# Substitutions in a nanobody against a Pectobacterium type IV pilus protein

Target, a type IV pilus protein from Pectobacterium: MANMLLLITAILLAYFPGNSVAQGKSPAKYTVQPWVACINAASVKYFIDTLLIEAVMEQESSFNPHAVNRSNSDGSADYGLMMVNSGNIPKLIREGIISTEQDLLDKPCLNIQIGTRLLASHFQVCGITWNCLGSYNAGFGDKRHRLRENYADIIWKRYERLLRERRGIVLK

Starting nanobody (both chains numbered sequentially): QLQLVESGGGLVQAGGSMRLSCAASGSIVNDYMGWHRQAPGKQRELVAAIIDGFTAYDDSVKGRFTISRDNTKNTVYLQMNSLKVEDTAVYYCARRLAGDPFGVYWGQGTQVTVSS

Modelled complex:
């Protein structure tokens, strides 16, 4: 019913509800399923739990590979499934990992690898903790402590739900 | 408590084979289990890992190394075939506990030395 071609015009007039990211315009239809193999590969490579990567991805983009946020106060933008910040682009180009920022949207599994590498690099700098995870979104600025804790709480709740749903694990 | 005990390392000639074992305390059924190695002067790097039935290998060892686990013995193995001098390193077992994304445990390491 909701997926019939007869409903294409209705679908265009009323976007499917879904979790919004910073730009607030993610279609409700996006799911994790297309990305599971890429999440597994990134998890193994960077030693980060698959469900933690999924929780971050859900919060950042609602699994929309075309998500973009251009509203950061410092003029930077965020791109794709893991919302990779544009401040990373010069280094990624020097390393030959991407050619342009468009690759972050056009190559979703590359986006997952890059975002997971960035998360791992944050843990390497400030420790493998929930507070450090908050820096993925809010950075390390002294005035951003509350933002880091708020982001960490959101990811914790998504992670707890995924543990219950996927592994049958109920936390304290 | 959570202990990881590696065994099976030692000296081997290039072209040879070796099997590493890592015995864990407690069930490993839902855990990430992996092998990492650290060559002199280099950072510790992933060799092979297993999670949720998914296995992955560093490109330098694909086709030569096989990770496996025996959940009844709470043991993970690394079968290393066609060994090269470049495989010389300390090999560490790693465990990430299910339900704790930050619960990483490392073994003490076992030396693997491949002579030409």
């Amino acid at each position: 019913m909701a997926n019939m071609l007869l409903l294409i015009t209705a679908i265009l007039l009323a976007y499917f509800p879904g979790n919004s990211v910073a730009q607030g315009k993610s279609p409700a239809k996006y799911t994790v399923q297309p990305w599971v193999a890429c999440i597994n590969a990134a998890s193994v490579k960077y030693f980060i739990d698959t469900l933690l990567i999924e929780a971050v991805m859900e919060q950042e983009s609602s699994f929309n590979p075309h998500a973009v946020n251009r509203s950061n106060s410092d003029g930077s933008a965020d791109y794709g499934l893991m919302m990779v910040n544009s401040g990373n682009i010069p280094k990624l180009i020097r390393e030959g990992i991407i050619s342009t920022e468009q690759d972050l949207l056009d190559k979703p599994c590359l986006n997952i690898q890059i975002g997971t590498r960035l998360l791992a690099s944050h843990f390497q700098v400030c420790g493998i903790t929930w507070n450090c995870l908050g820096s993925y979104n809010a950075g390390f600025g002294d005035k951003r402590h509350r933002l880091r804790e708020n982001y960490a709480d959101i990811i914790w709740k998504r992670y707890e739900r995924l543990l219950r749903e996927r592994r049958g694990i109920v936390l304290k | 408590q959570l202990q990881l005990v590696e065994s099976g390392g030692g000296l081997v000639q290039a072209g040879g084979s070796m099997r590493l074992s890592c015995a864990a305390s407690g069930s490993i059924v839902n855990d990430y289990m992996g092998w990492h190695r650290q060559a002199p002067g280099k950072q510790r790097e992933l060799v092979a890992a297993i999670i949720d039935g998914f296995t992955a290998y560093d490109d330098s060892v694909k086709g030569r190394f096989t990770i496996s686990r025996d959940n009844t013995k709470n043991t993970v193995y690394l079968q290393m075939n066609s060994l090269k001098v470049e495989d010389t390193a300390v090999y560490y077992c790693a465990r990430r506990l299910a339900g704790d994304p930050f619960g990483v445990y490392w073994g003490q390491g076992t030396q693997v030395t491949v002579s030409s």

Nothing was tested at the bench: all structures and effects on binding are computed predictions.

## Round 1: Asp52→Tyr

The Asp52→Tyr variant was predicted to bind the target worse than the starting design, which remained the template for further substitutions. Asp52, in the nanobody's CDR2, had formed a salt bridge with target Arg167. Tyrosine gave no reliable pose, possibly because a neutral ring cannot replace that charge pairing.

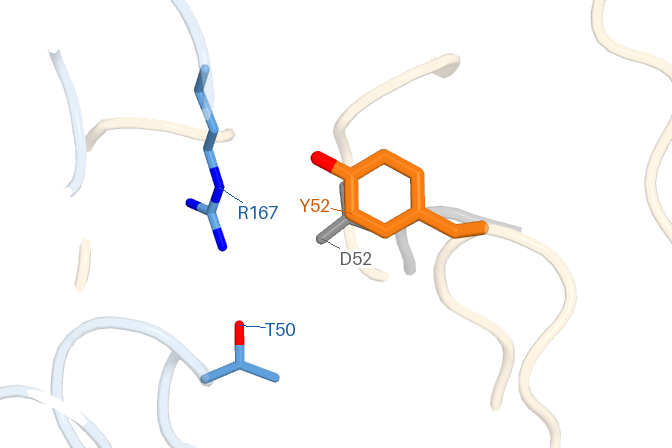
Asp52→Tyr near target Thr50 and Arg167, with the old side chain gray, the new one orange and target residues blue. Each close-up shows one of several predicted models, with close polar atoms joined by dashes; the text counts only contacts that most of the models share.

## Round 2: Arg96→Asp

With Arg96→Asp, the complex was expected to form less readily. Arg96, in CDR3, had hydrogen-bonded to the backbone of target Phe47 and rested against target Asp49. The variant could not be placed with confidence. Aspartate cannot donate that hydrogen bond, and its charge may have repelled Asp49.

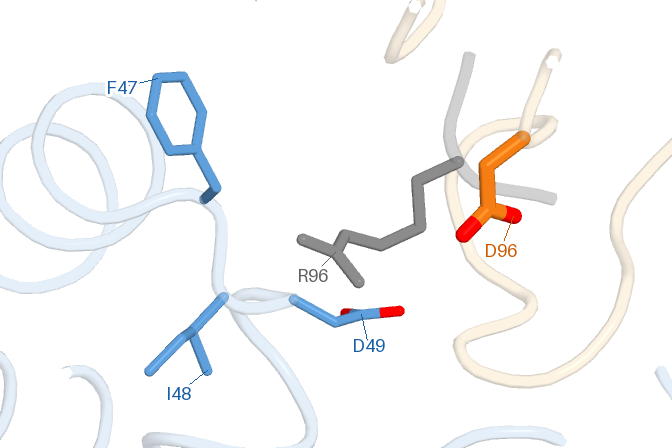
Arg96→Asp beside target Phe47, Ile48 and Asp49.

## Round 3: Ala49→Val

The predicted effect of Ala49→Val was to weaken the interaction. The methyl group of Ala49, in CDR2, had sat against Val44 on a target helix. Valine is also hydrophobic, but it yielded no dependable structure, suggesting little room there for a branched side chain.

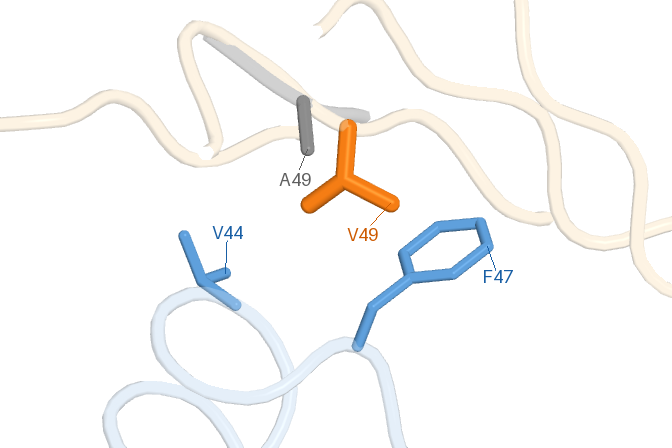
Ala49→Val with target Val44 and Phe47.

## Round 4: Ala56→Thr

The Ala56→Thr variant bound about as well as the template in the predictions, and was not carried forward. This CDR2 position touched target Val44 before and after. The added hydroxyl and methyl groups were apparently tolerated, but they found no new partner.

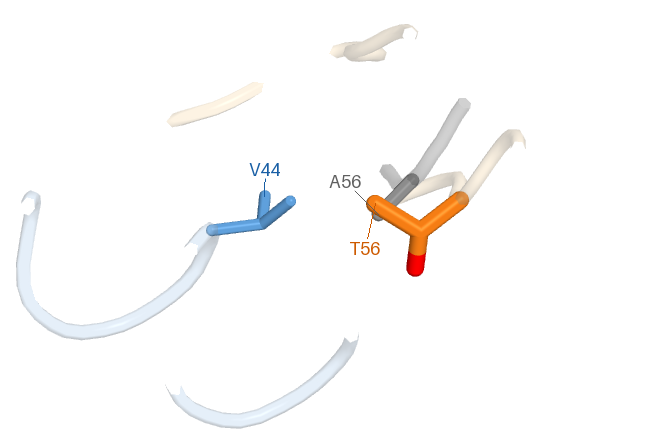
Ala56→Thr next to target Val44.

## Round 5: Asp52→Phe

After Asp52→Phe, the modelled complex formed less readily. Phenylalanine has no polar group to offer target Arg167 in place of the salt bridge, and its position remained uncertain. As with tyrosine, the missing charge or the added bulk could have been responsible.

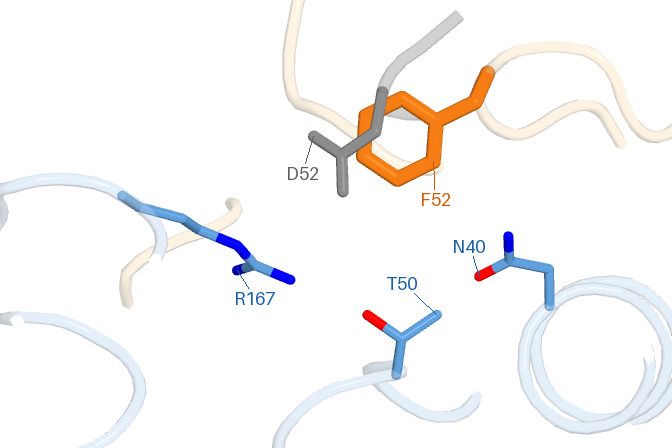
Asp52→Phe among target Asn40, Thr50 and Arg167.

## Round 6: Ala49→Arg

Ala49→Arg weakened the computed interaction. It put a long, charged side chain where alanine had made a nonpolar contact with target Val44, and no convincing arrangement emerged. Since valine had also fared worse, size seemed the simplest shared explanation.

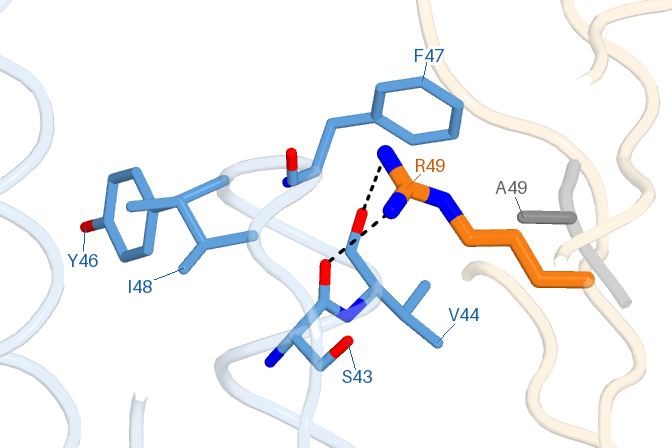
Ala49→Arg with target Ser43, Val44, Tyr46, Phe47 and Ile48.

## Round 7: Asp52→Trp

The Asp52→Trp variant was predicted to bind less well. Tryptophan removed the charge that had paired with target Arg167 and left the binding geometry unresolved. All three aromatic replacements had now fared worse, though none separated the cost of losing the charge from that of adding a ring.

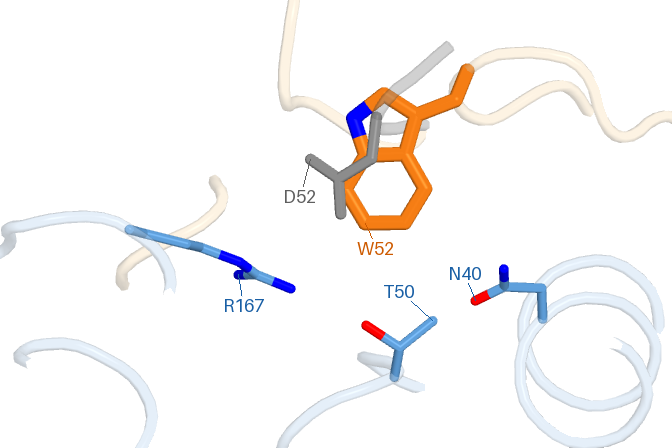
Asp52→Trp near target Asn40, Thr50 and Arg167.

## Round 8: Phe102→Tyr

With Phe102→Tyr, the partners were expected to associate less readily. Phe102, in CDR3, had nestled among target Phe123, Ile128, Thr129 and Trp130, whereas tyrosine could not be positioned reliably. Its hydroxyl may have been too bulky or too polar for this largely hydrophobic pocket.

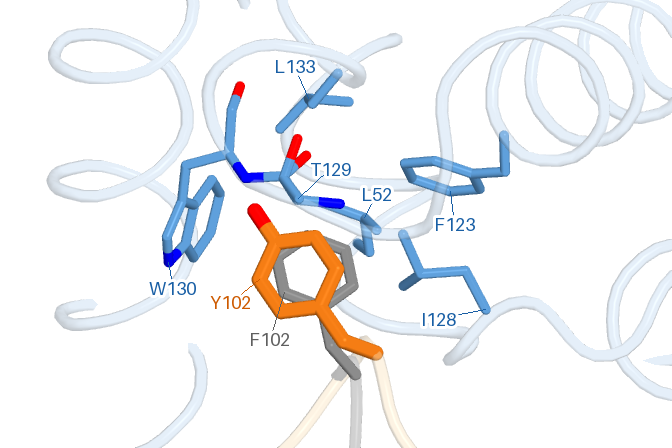
Phe102→Tyr among target Leu52, Phe123, Ile128, Thr129, Trp130 and Leu133.

## Round 9: Arg96→Tyr

The modelled consequence of Arg96→Tyr was a weaker interaction. No trustworthy pose showed what became of arginine's contacts with target Phe47 and Asp49. Taken with the aspartate result, this suggested that the site suits a long, positively charged hydrogen-bond donor.

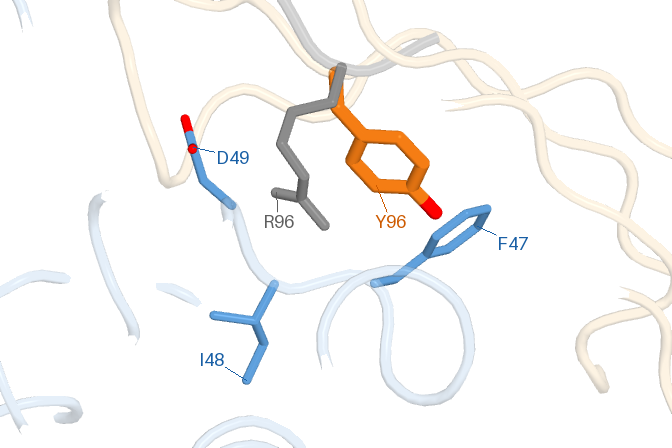
Arg96→Tyr beside target Phe47, Ile48 and Asp49.

## Round 10: Pro101→Tyr

The Pro101→Tyr variant was computed to bind worse. Pro101, in CDR3, had lain against target Leu52, Trp130 and Tyr159, and its replacement gave no well-defined complex. Proline is compact and restricts the backbone, so tyrosine may have crowded the site or loosened the loop.

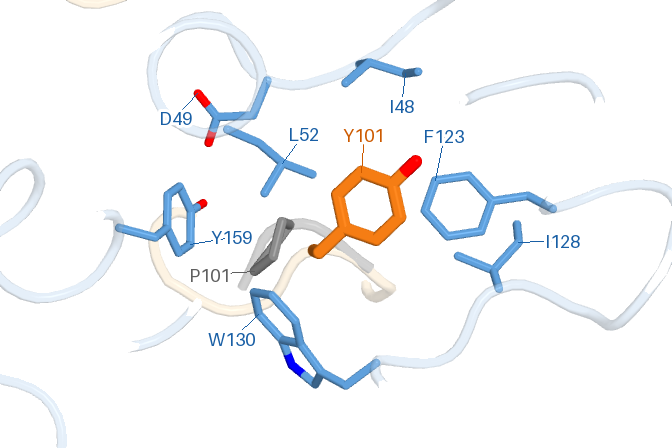
Pro101→Tyr with target residues including Asp49, Leu52, Trp130 and Tyr159.

## Round 11: Phe102→Met

Once the nanobody carried Phe102→Met, its complex was predicted to form far more readily, and this variant became the template. Methionine kept the ring's contacts with target Phe123, Ile128, Thr129 and Trp130, and also reached Leu133.

Nearby in CDR3, Ala98 gained backbone hydrogen bonds to target Tyr159 and Arg167, while Pro101 met target Asp49. A flexible, unbranched side chain probably fitted the pocket better than a rigid ring, letting the surrounding loop settle against the target.

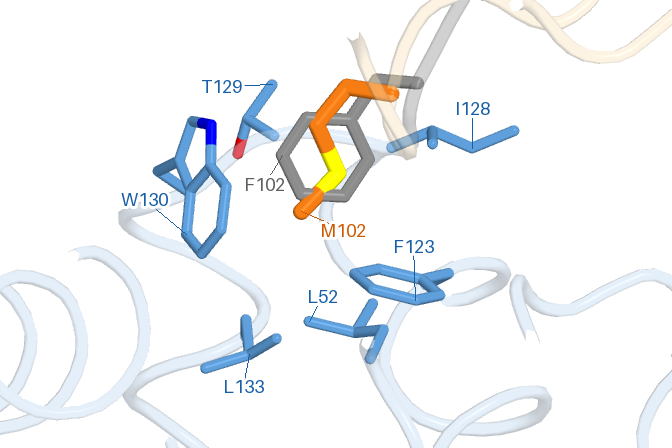
Phe102→Met among target Leu52, Phe123, Ile128, Thr129, Trp130 and Leu133.

## Round 12: Tyr32→Trp

Tyr32→Trp weakened the predicted interaction relative to the new template. Tyr32, in CDR1, had touched only target Phe47, while tryptophan also reached Ser43, Val44 and Ile48. The nanobody's His36 picked up a contact with Phe47 as well. These added contacts did not explain the decline.

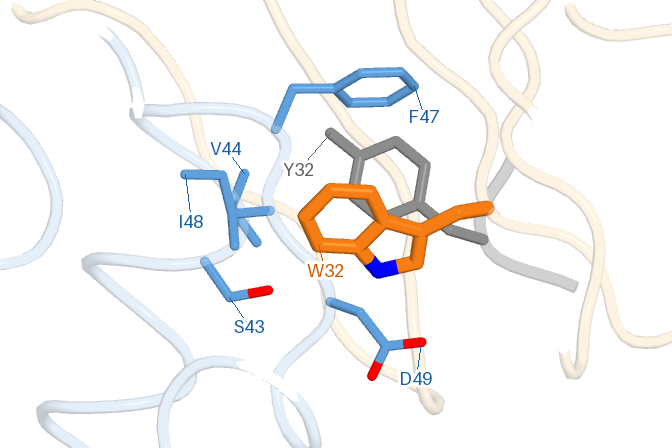
Tyr32→Trp facing target Ser43, Val44, Phe47, Ile48 and Asp49.

## Round 13: Ala56→Ile

The Ala56→Ile variant was expected to bind more poorly. Isoleucine leaned on target Val44 just as alanine had, so the contacts offered no clear reason. Threonine had been tolerated on the earlier template, and isoleucine may have exceeded the available space.

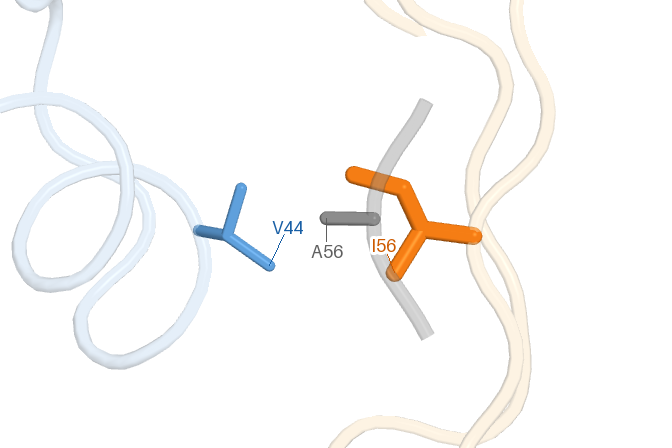
Ala56→Ile next to target Val44.

## Round 14: Met102→Ile

With Met102→Ile, the modelled complex formed far less readily. Methionine had engaged target Phe123, Ile128, Thr129, Trp130 and Leu133, but isoleucine produced no credible pose. The two are hydrophobic and similar in size, which pointed to shape: isoleucine branches next to the backbone and has a shorter reach.

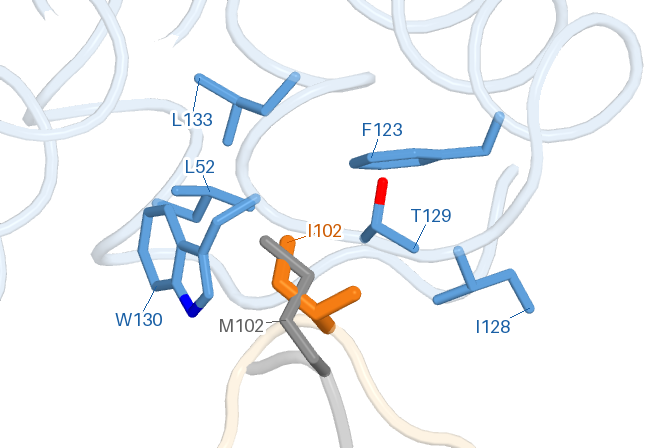
Met102→Ile among target Leu52, Phe123, Ile128, Thr129, Trp130 and Leu133.

## Round 15: Val104→Tyr

The computed effect of Val104→Tyr was to weaken binding. At this CDR3 position, tyrosine retained valine's contacts with target Phe47 and Ile128 and added a hydrogen bond to the Phe47 backbone. That apparent gain left the poorer result unexplained.

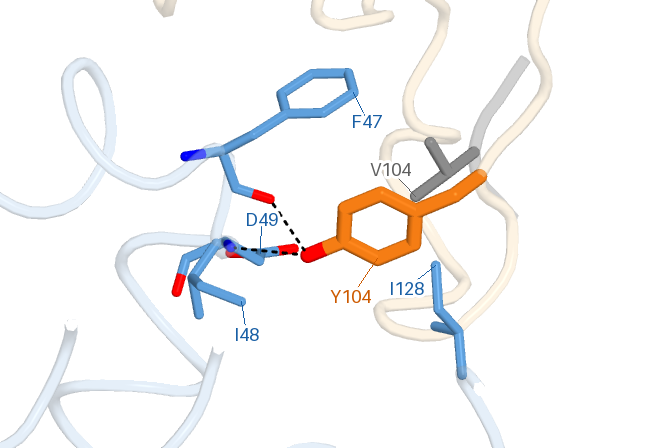
Val104→Tyr near target Phe47, Ile48, Asp49 and Ile128.

## Round 16: Tyr32→Leu

The Tyr32→Leu variant was predicted to bind far better and became the template, with Met102 retained. Where tyrosine had met only target Phe47, leucine also touched Val44 and Ile48. Tryptophan had reached those residues too, so the benefit probably came from leucine's smaller, aliphatic shape.

Other nanobody residues adjusted. Asn30 gained a contact with target Arg167, Ala49 gained one with target Phe47, and framework Leu46 switched from target Val44 to Phe47. Meanwhile, Arg96 lost a contact with target Ile48, and Ala98 lost its backbone hydrogen bond to target Tyr159.

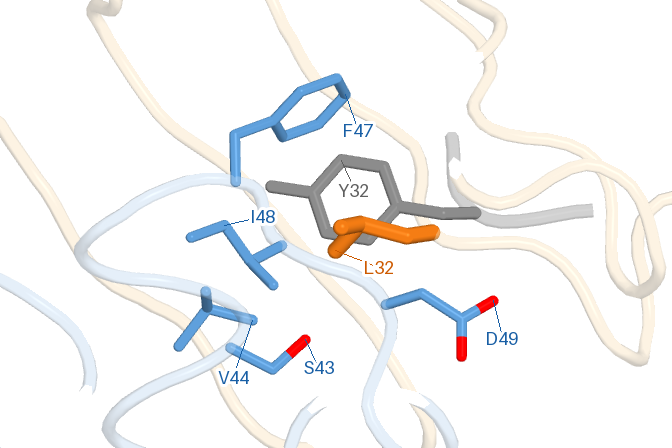
Tyr32→Leu facing target Ser43, Val44, Phe47, Ile48 and Asp49.

## Round 17: Phe54→Tyr

After Phe54→Tyr, the complex was expected to form about as readily, and the template kept phenylalanine. Both rings at this CDR2 position lay against target Ala37 and Asn40. Tyrosine also reached target Val44, without evident benefit.

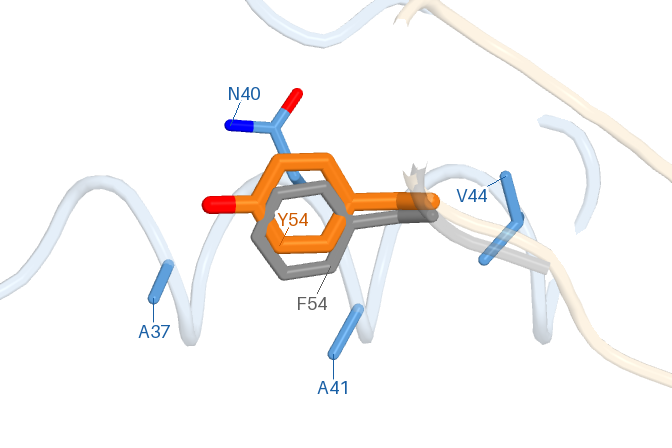
Phe54→Tyr beside target Ala37, Asn40, Ala41 and Val44.

## The final design: Tyr32→Leu with Phe102→Met

The best design carried Tyr32→Leu and Phe102→Met, and was predicted to bind far better than the starting nanobody, with a confidently modelled interface.

Final sequence: QLQLVESGGGLVQAGGSMRLSCAASGSIVNDLMGWHRQAPGKQRELVAAIIDGFTAYDDSVKGRFTISRDNTKNTVYLQMNSLKVEDTAVYYCARRLAGDPMGVYWGQGTQVTVSS

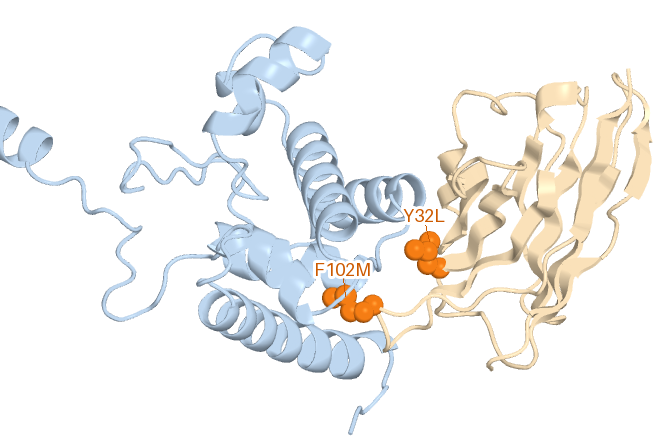
The whole final complex, with the target pale blue, the nanobody pale orange and the Leu32 and Met102 side chains as orange spheres.

## What this target wants from a binder

The predictions favored well-fitted side chains on two hydrophobic sites. The target pocket lined by Leu52, Phe123, Ile128, Thr129, Trp130 and Leu133 preferred flexible methionine at nanobody position 102, with proline beside it at 101. The target patch of Val44, Phe47 and Ile48 preferred leucine at nanobody position 32, alanine at 49 and a small residue at 56. Position 54 accepted phenylalanine or tyrosine.

They also favored keeping two charged nanobody residues: Asp52 for its salt bridge to target Arg167, and Arg96 for its hydrogen bond to the target's Phe47 backbone, next to Asp49.

The choices to avoid in the nanobody were aromatic rings at 32, 52 and 102, tyrosine at 96, 101 and 104, aspartate at 96, larger residues at 49, and isoleucine at 56 and 102. Extra contacts alone were a poor guide to predicted binding, and side-chain shape appeared to matter more.